Substitutions in a minibinder designed against Endonuclease V

The target was bacterial Endonuclease V.

Target sequence: MKIRELHGWDLSPKEAVALQRQLAGKISLNKFHGSVNLVAGVDCAFTDAGKTILCCCCVVDIANFETIETVRTKLPVNFPYVPGLLSFREAPVCIKALRLLKTLPDAVIFDGQGIAHPRRLGLAAHIGLLLNIPTVGCAKSRLCGEYREPGPSKGQSCPLLQKGEPTGKVLRTRDNVRPVFVSPGNNCSIDDAAKITLACCSKYRLPEPTRRADKLVAEFKKNIS

Starting minibinder: DEWAEVVKEAWELFVQHVENRLQAAENGDDEDSPSSPNADSPEGKQMIADQPRQTREALEAEQ

Folding the sequences together gives this model.
Amino acid sequence: MKIRELHGWDLSPKEAVALQRQLAGKISLNKFHGSVNLVAGVDCAFTDAGKTILCCCCVVDIANFETIETVRTKLPVNFPYVPGLLSFREAPVCIKALRLLKTLPDAVIFDGQGIAHPRRLGLAAHIGLLLNIPTVGCAKSRLCGEYREPGPSKGQSCPLLQKGEPTGKVLRTRDNVRPVFVSPGNNCSIDDAAKITLACCSKYRLPEPTRRADKLVAEFKKNIS
Amino acid sequence: DEWAEVVKEAWELFVQHVENRLQAAENGDDEDSPSSPNADSPEGKQMIADQPRQTREALEAEQ
Repeated sequence: MKIRELHGWDLSPKEAVALQRQLAGKISLNKFHGSVNLVAGVDCAFTDAGKTILCCCCVVDIANFETIETVRTKLPVNFPYVPGLLSFREAPVCIKALRLLKTLPDAVIFDGQGIAHPRRLGLAAHIGLLLNIPTVGCAKSRLCGEYREPGPSKGQSCPLLQKGEPTGKVLRTRDNVRPVFVSPGNNCSIDDAAKITLACCSKYRLPEPTRRADKLVAEFKKNIS
Repeated sequence: DEWAEVVKEAWELFVQHVENRLQAAENGDDEDSPSSPNADSPEGKQMIADQPRQTREALEAEQ
């Protein structure tokens, strides 16, 4: 797939915030009209006392939930932990993993936020500006925004609102299990983000592409220690 | 001033992050992320202790 280069990654926290504000205006939330069959999930882990970041990517065929391709890579960590700036820690290794894919996914899903972020530029949104396909953030917990508890059945949702504006959905992906926090990154609407996420869910709360990527990166972490 | 607002926001997000981790531990949801250390484990506790130091140092370096 095509992955653009929009900026360098060697930035101070102040430069990173300024860049987030600039890039947020470039996000496109237009409805996606293509087919979504192959979904790449991306997840990271840290090792070497936080000095190394690992990334695994897993491409899943959502018609039958078969794993089509897996990749793994690593980089040194070059950005400090600062809430709201986590993409500057994780995006470089995620991009490196995505470049290793031989399969062209129809969408990418991340364990993290899309536009449901203080400056509307969570990990999925940040990387999504580099891609021509939908990106989706499916986070385990809320970063920001307000919501009402969605109904208990798989597929039910409520809006996630940031200062009254919809930024995503709080989505029930498994009956009577805690919901997930879904927001678009780029190249898809809020509704598309929820649909793609739900289509990626089999019998677990978490979508299979990211659930499998998390398992793979955990195995990767164990094997190199 | 604009940077002061960014700093305040970062700390509000950190409070939310800690609350989210405490809620996950209460619900027994650590199985959702086998790649991340359990919040009750020594590695998980160390990570939460280290994160505010990294944040403080990074934000103060911009002063």

Nothing was measured in the laboratory; all structures and effects were computational predictions.

In round 1, predicted affinity after Asn20Ser and Glu62Ile fell far below that of the template (the best design so far, initially the starting sequence). Asn20, in the binder's first helix, had hydrogen-bonded to target Ser141 and the Arg142 backbone. Glu62, in the second helix, had hydrogen-bonded to target Ser12 and Lys14 and rested against Pro13. The variant could not be placed reliably, but serine's shorter reach and isoleucine's nonpolar side chain were both plausible liabilities.

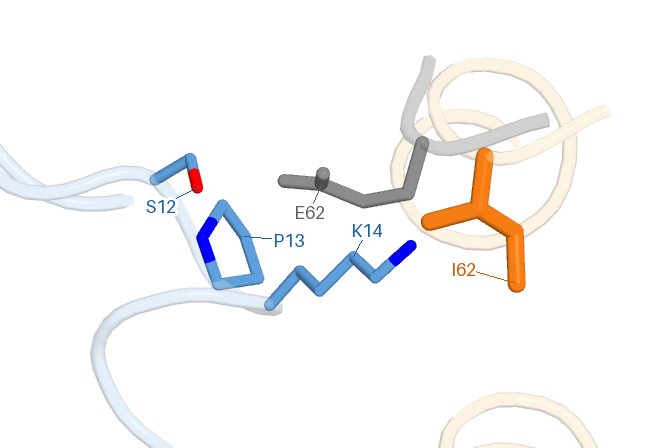
Glu62Ile, with the old side chain in gray, the new one in orange, and target Ser12, Pro13 and Lys14 in blue. Each close-up shows one of several predicted models, with close polar atoms joined by dashes; some don't hold up in repeat predictions, and the text doesn't count them.

The round 2 variant, carrying Phe14Leu, Ser35Asn and Gln54Ile, was predicted to bind far worse. In the template, Phe14 and Gln54 converged on target Tyr81 from different helices, while Ser35, in the connecting loop, hydrogen-bonded to target Asp214. No dependable complex emerged to show which change mattered.

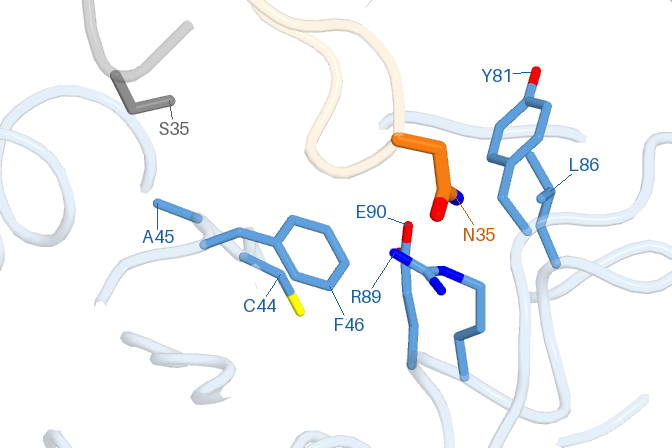
Ser35Asn, overlaid on the template pose, with target residues including Phe46, Tyr81 and Arg89.

If tested, Pro34Ile with Glu43Gln (round 3) would be expected to come out behind the template. Pro34 had lain against target Asp214 and Ala218; isoleucine touched Lys215 and Ala218 and hydrogen-bonded to Asp214 through its backbone. In the second helix, neutral Gln43 gave up the salt bridge to target Lys221 and found no lasting partner, which may explain the decline.

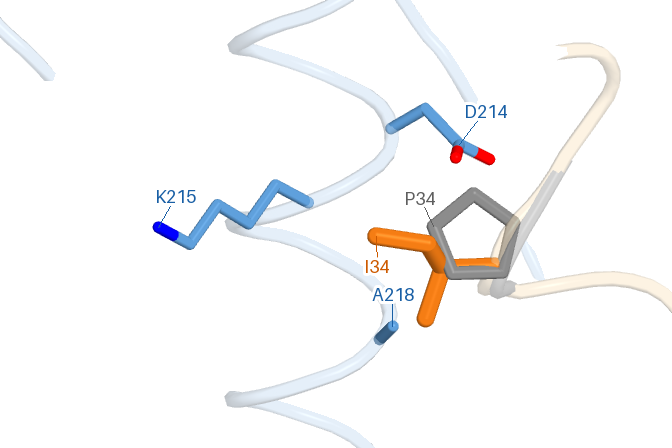
Pro34Ile with target Asp214, Lys215 and Ala218.

Introducing Glu2Trp and Trp3Arg in round 4 was predicted to weaken binding greatly. Glu2 had only grazed target Arg21, whereas Trp3 had packed against target Pro13 and Lys14. The new contacts were uncertain, but exchanging an aromatic surface for a positive charge beside that lysine was probably unfavorable.

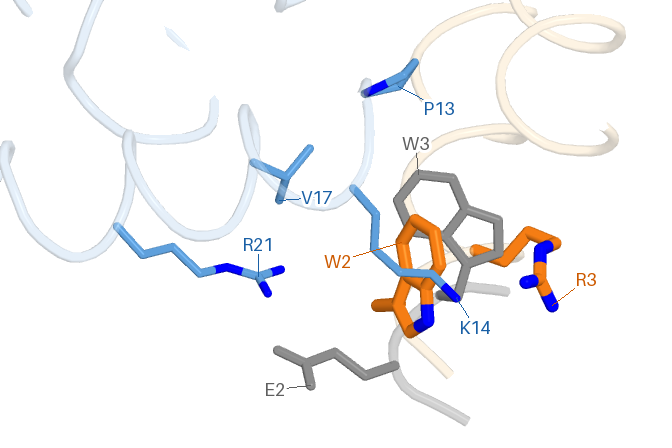
Glu2Trp and Trp3Arg, overlaid on the template pose, with target Pro13, Lys14, Val17 and Arg21.

In round 5, Ser33Thr, Thr55Ile and Glu62Arg sharply reduced modelled binding. Ser33 had hydrogen-bonded to target Asp214, and Thr55 to the backbone of target Tyr81. Loss of the Thr55 hydroxyl and charge reversal near target Lys14 were possible causes, although the variant had no well-defined placement in which to check them.

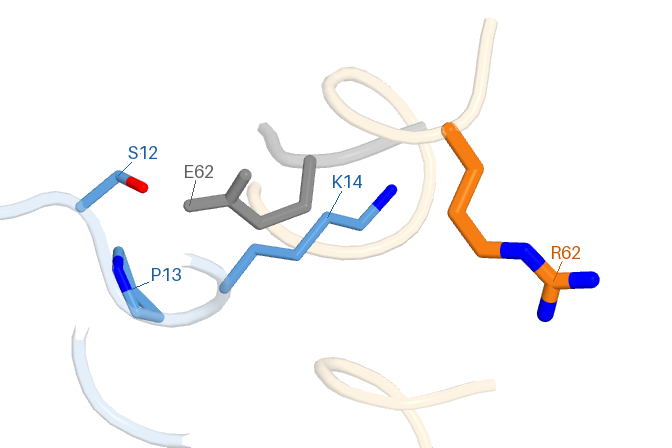
Glu62Arg, overlaid on the template pose, with target Ser12, Pro13 and Lys14.

With Glu2Asp, Ala10Thr and Glu62His in round 6, the computed interaction lost much of its strength. Asp2 formed a salt bridge with target Arg21, and Thr10 packed against target Pro83, which alanine had scarcely reached. His62 still touched target Ser12 and Lys14 but made none of the glutamate's hydrogen bonds, a loss that may have outweighed the added contacts.

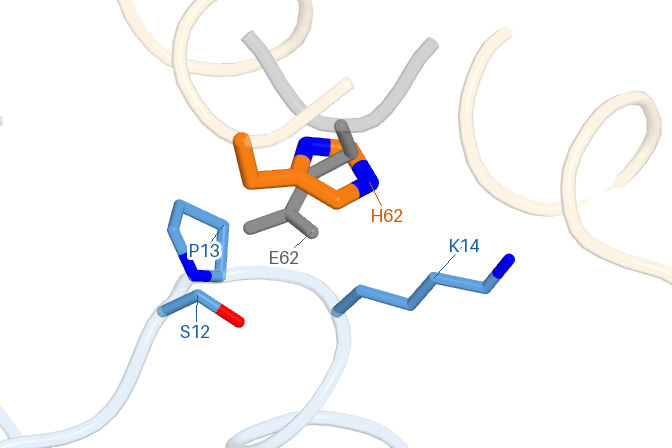
Glu62His with target Ser12, Pro13 and Lys14.

Predicted affinity after Glu9Trp and Ala10Phe, in round 7, was greatly reduced. Glu9, in the first helix, had lain against target Pro118 and paired with Arg119. No credible binding geometry was found. Tryptophan could not replace the salt bridge, and adjacent bulky rings may have crowded the helix away from the target.

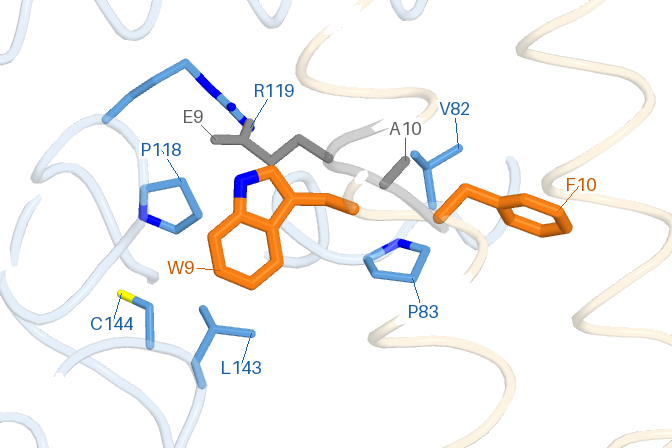
Glu9Trp and Ala10Phe with target residues including Pro83, Pro118 and Arg119.

The Ala10Ser, Asn20Ala and Glu62Arg variant of round 8 was expected to bind far worse, and its position on the target was unresolved. Alanine lacked the amide that had suited target Ser141, and arginine again put a positive charge where glutamate had met target Lys14. As in round 1, polar contacts at two separate sites were probably disrupted together.

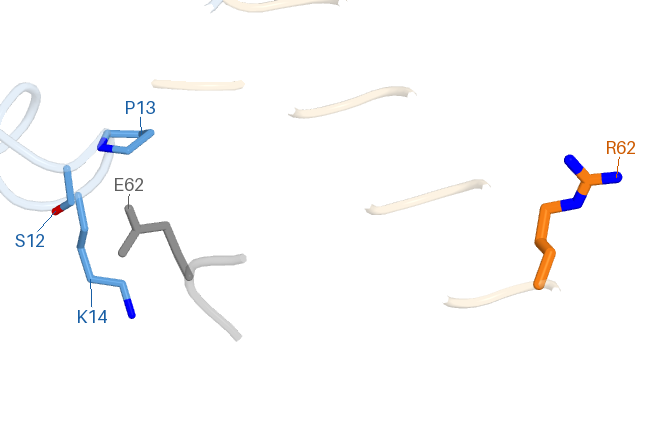
Glu62Arg, superimposed on the template pose, with target Ser12, Pro13 and Lys14.

In a test, Pro34Tyr with Gln51Ile (round 9) would be predicted to trail the template. Tyr34 contacted target Asp214 and Lys215 but no longer Ala218, and Ile51 lay against target Tyr81 as glutamine had. Elsewhere, binder Phe14 lost its packing with target Tyr81 and Pro83, and binder Thr55 lost its backbone-to-backbone hydrogen bond with Tyr81. This suggested that the substitutions had disturbed how the helices were seated.

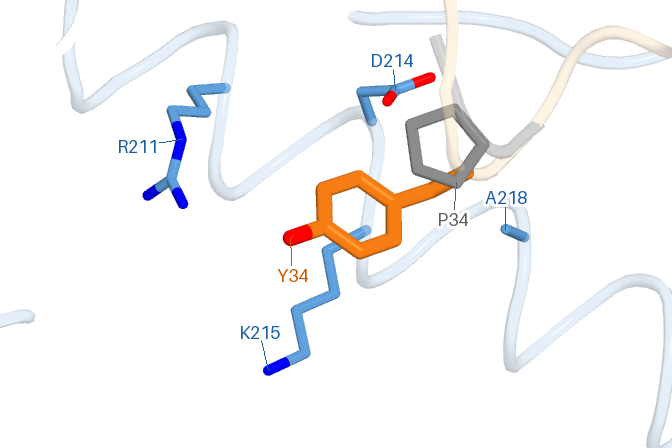
Pro34Tyr with target Arg211, Asp214, Lys215 and Ala218.

When His17Arg, Pro37Ile and Glu62His were introduced in round 10, predicted binding weakened severely. His17 had made only glancing contact with target Tyr81, and Pro37 had no persistent partner. With no trustworthy model of the complex, the loss of the Glu62 carboxylate was a likely explanation, though removing proline could also have loosened the binder's loop.

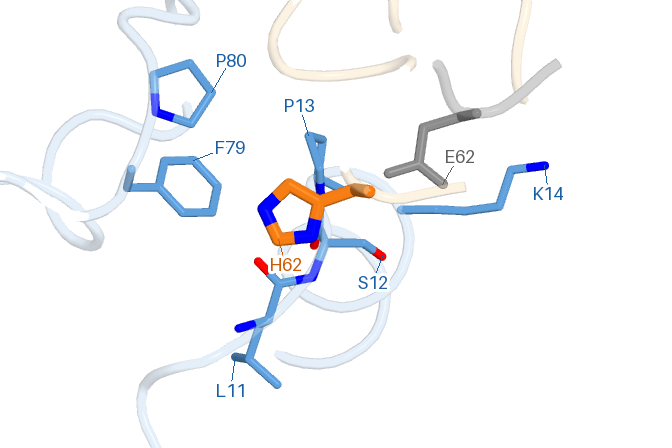
Glu62His, overlaid on the template pose, with target residues including Ser12, Pro13 and Lys14.

In round 11, Trp3Ala and Asn20Ala greatly reduced computed binding and left the binder's placement uncertain. Trimming both side chains to methyl groups removed the ring that had covered target Pro13 and Lys14 and the amide beside target Ser141. The first helix therefore probably lost a hold near each end.

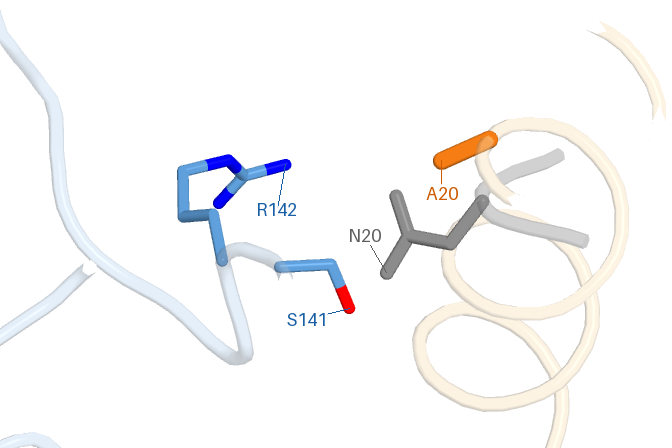
Asn20Ala with target Ser141 and Arg142.

The modelled interaction of the Leu13Phe and Glu62Val variant (round 12) was far weaker than the template's. Leu13 had nestled among target Pro83, Pro118 and Leu143, a nonpolar patch that might not accommodate a rigid ring. However, the new contacts could not be established, and valine's inability to replace the polar contacts of Glu62 could equally have been responsible.

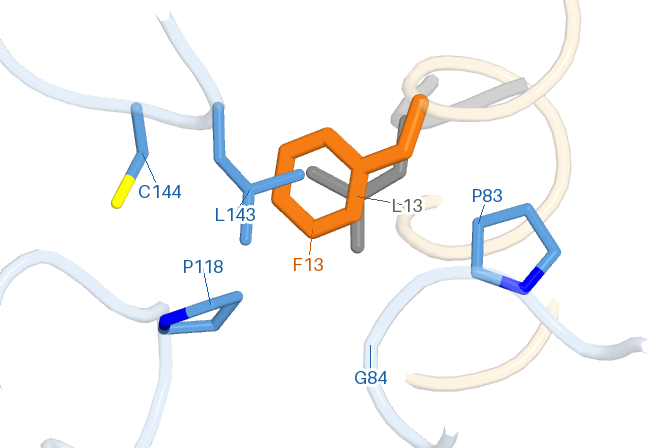
Leu13Phe with target residues including Pro83, Pro118 and Leu143.

In round 13, predicted affinity after Gln16Arg, Asp32Glu and Asn38Pro was greatly improved, and all three entered the template. Gln16 had hydrogen-bonded to target Arg142; Arg16 packed against Arg142 and Leu143 and hydrogen-bonded to the Leu143 backbone, perhaps offsetting the closeness of like charges. Glu32 preserved the aspartate's salt bridge to target Arg205 and its packing against Leu206. Pro38, like the asparagine before it, had no stable target contact but may have stiffened the loop. Binder Trp3 also gained contact with target Val17. No single substitution could be credited.

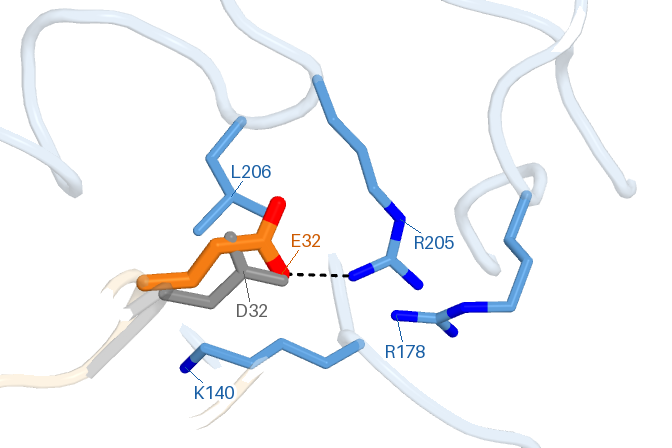
Asp32Glu with target Lys140, Arg178, Arg205 and Leu206.

The Ser36Thr and Ile48Leu variant of round 14 was predicted to bind better and became the template. Neither position, in the loop and second helix respectively, engaged the target consistently before or after. Binder Ser33 switched its hydrogen bond from target Asp214 to Lys140, suggesting a small adjustment of the loop, but the contacts offered no direct explanation for the gain.

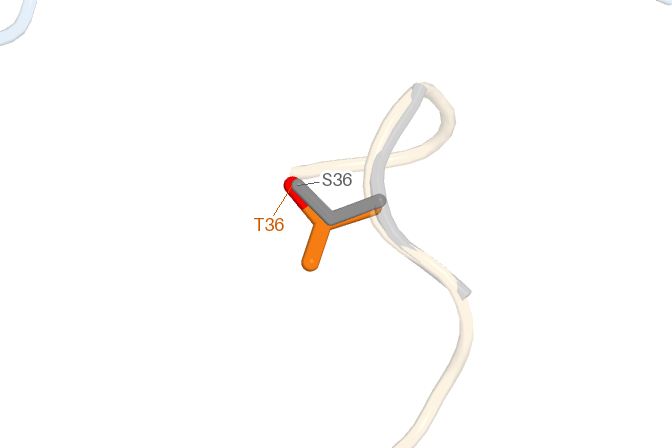
Ser36Thr, with no target residue near enough to be drawn.

If tested, Trp3Asp with Ala10Met (round 15) would be expected to fall far behind the new template. No convincing complex was obtained. A small, charged aspartate was unlikely to reproduce tryptophan's packing against target Pro13 and Lys14, and methionine may have been too large for the space beside target Pro83.

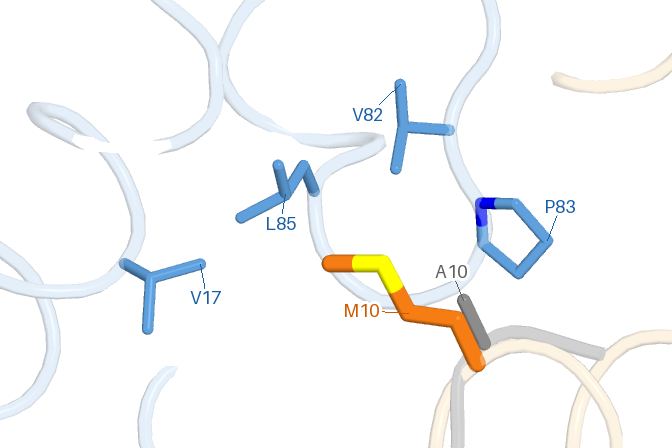
Ala10Met with target Val17, Val82, Pro83 and Leu85.

Introducing Glu9Leu and Ala58Leu in round 16 was predicted to weaken binding greatly, so the template was retained. Leucine at position 9 could not form the salt bridge to target Arg119, while at position 58 it added bulk where alanine had fitted against target Pro80. Either could have contributed, but the variant's binding geometry remained undetermined.

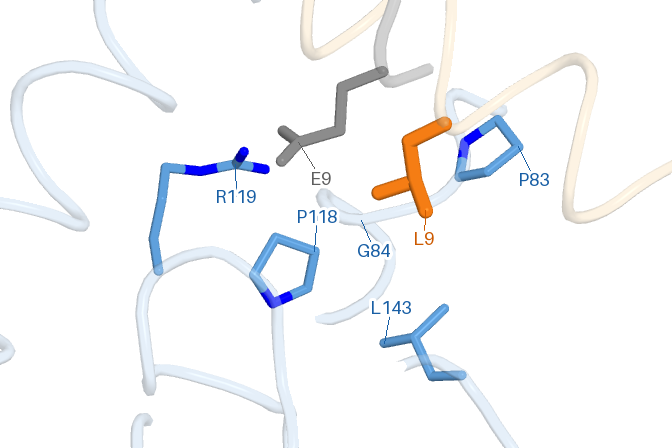
Glu9Leu with target residues including Pro118, Arg119 and Leu143.

The best design overall was that of round 14, carrying Gln16Arg, Asp32Glu, Ser36Thr, Asn38Pro and Ile48Leu. Its interface was modelled with confidence, and its predicted binding was far better than that of the starting design.

Final minibinder: DEWAEVVKEAWELFVRHVENRLQAAENGDDEESPSTPPADSPEGKQMLADQPRQTREALEAEQ

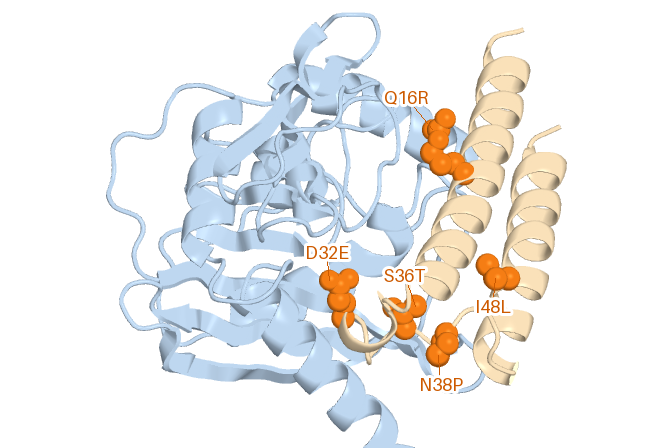
The final complex, with the target in pale blue, the binder in pale orange, and side chains that differ from the start as orange spheres.

Taken together, the predictions favored nonpolar packing flanked by specific polar contacts. In the binder's first helix, this meant aromatic Trp3 against target Pro13 and Lys14, aliphatic Leu13 among Pro83, Pro118 and Leu143, and aromatic Phe14 against Tyr81 and Pro83. These were accompanied by an acid at position 9 for target Arg119, a long arginine at 16 reaching the Leu143 backbone, and an amide at 20 for Ser141. The favored loop offered acids at 29 and 32 to target Arg178 and Arg205, and serines at 33 and 35, flanking Pro34, to target Lys140 and Asp214. The second helix presented polar Gln54 and Thr55 to the target Tyr81 backbone, small Ala58 to target Pro80, and acids at 43 and 62 to target Lys221 and the Ser12–Lys14 segment, respectively. Binder Thr36, Pro38 and Leu48 may have helped indirectly.

The predictions disfavored variants that replaced binder Trp3, Glu9, Asn20, Pro34 or Glu62, or enlarged Ala10. Because substitutions were always made in combination, these were recurring associations rather than isolated effects.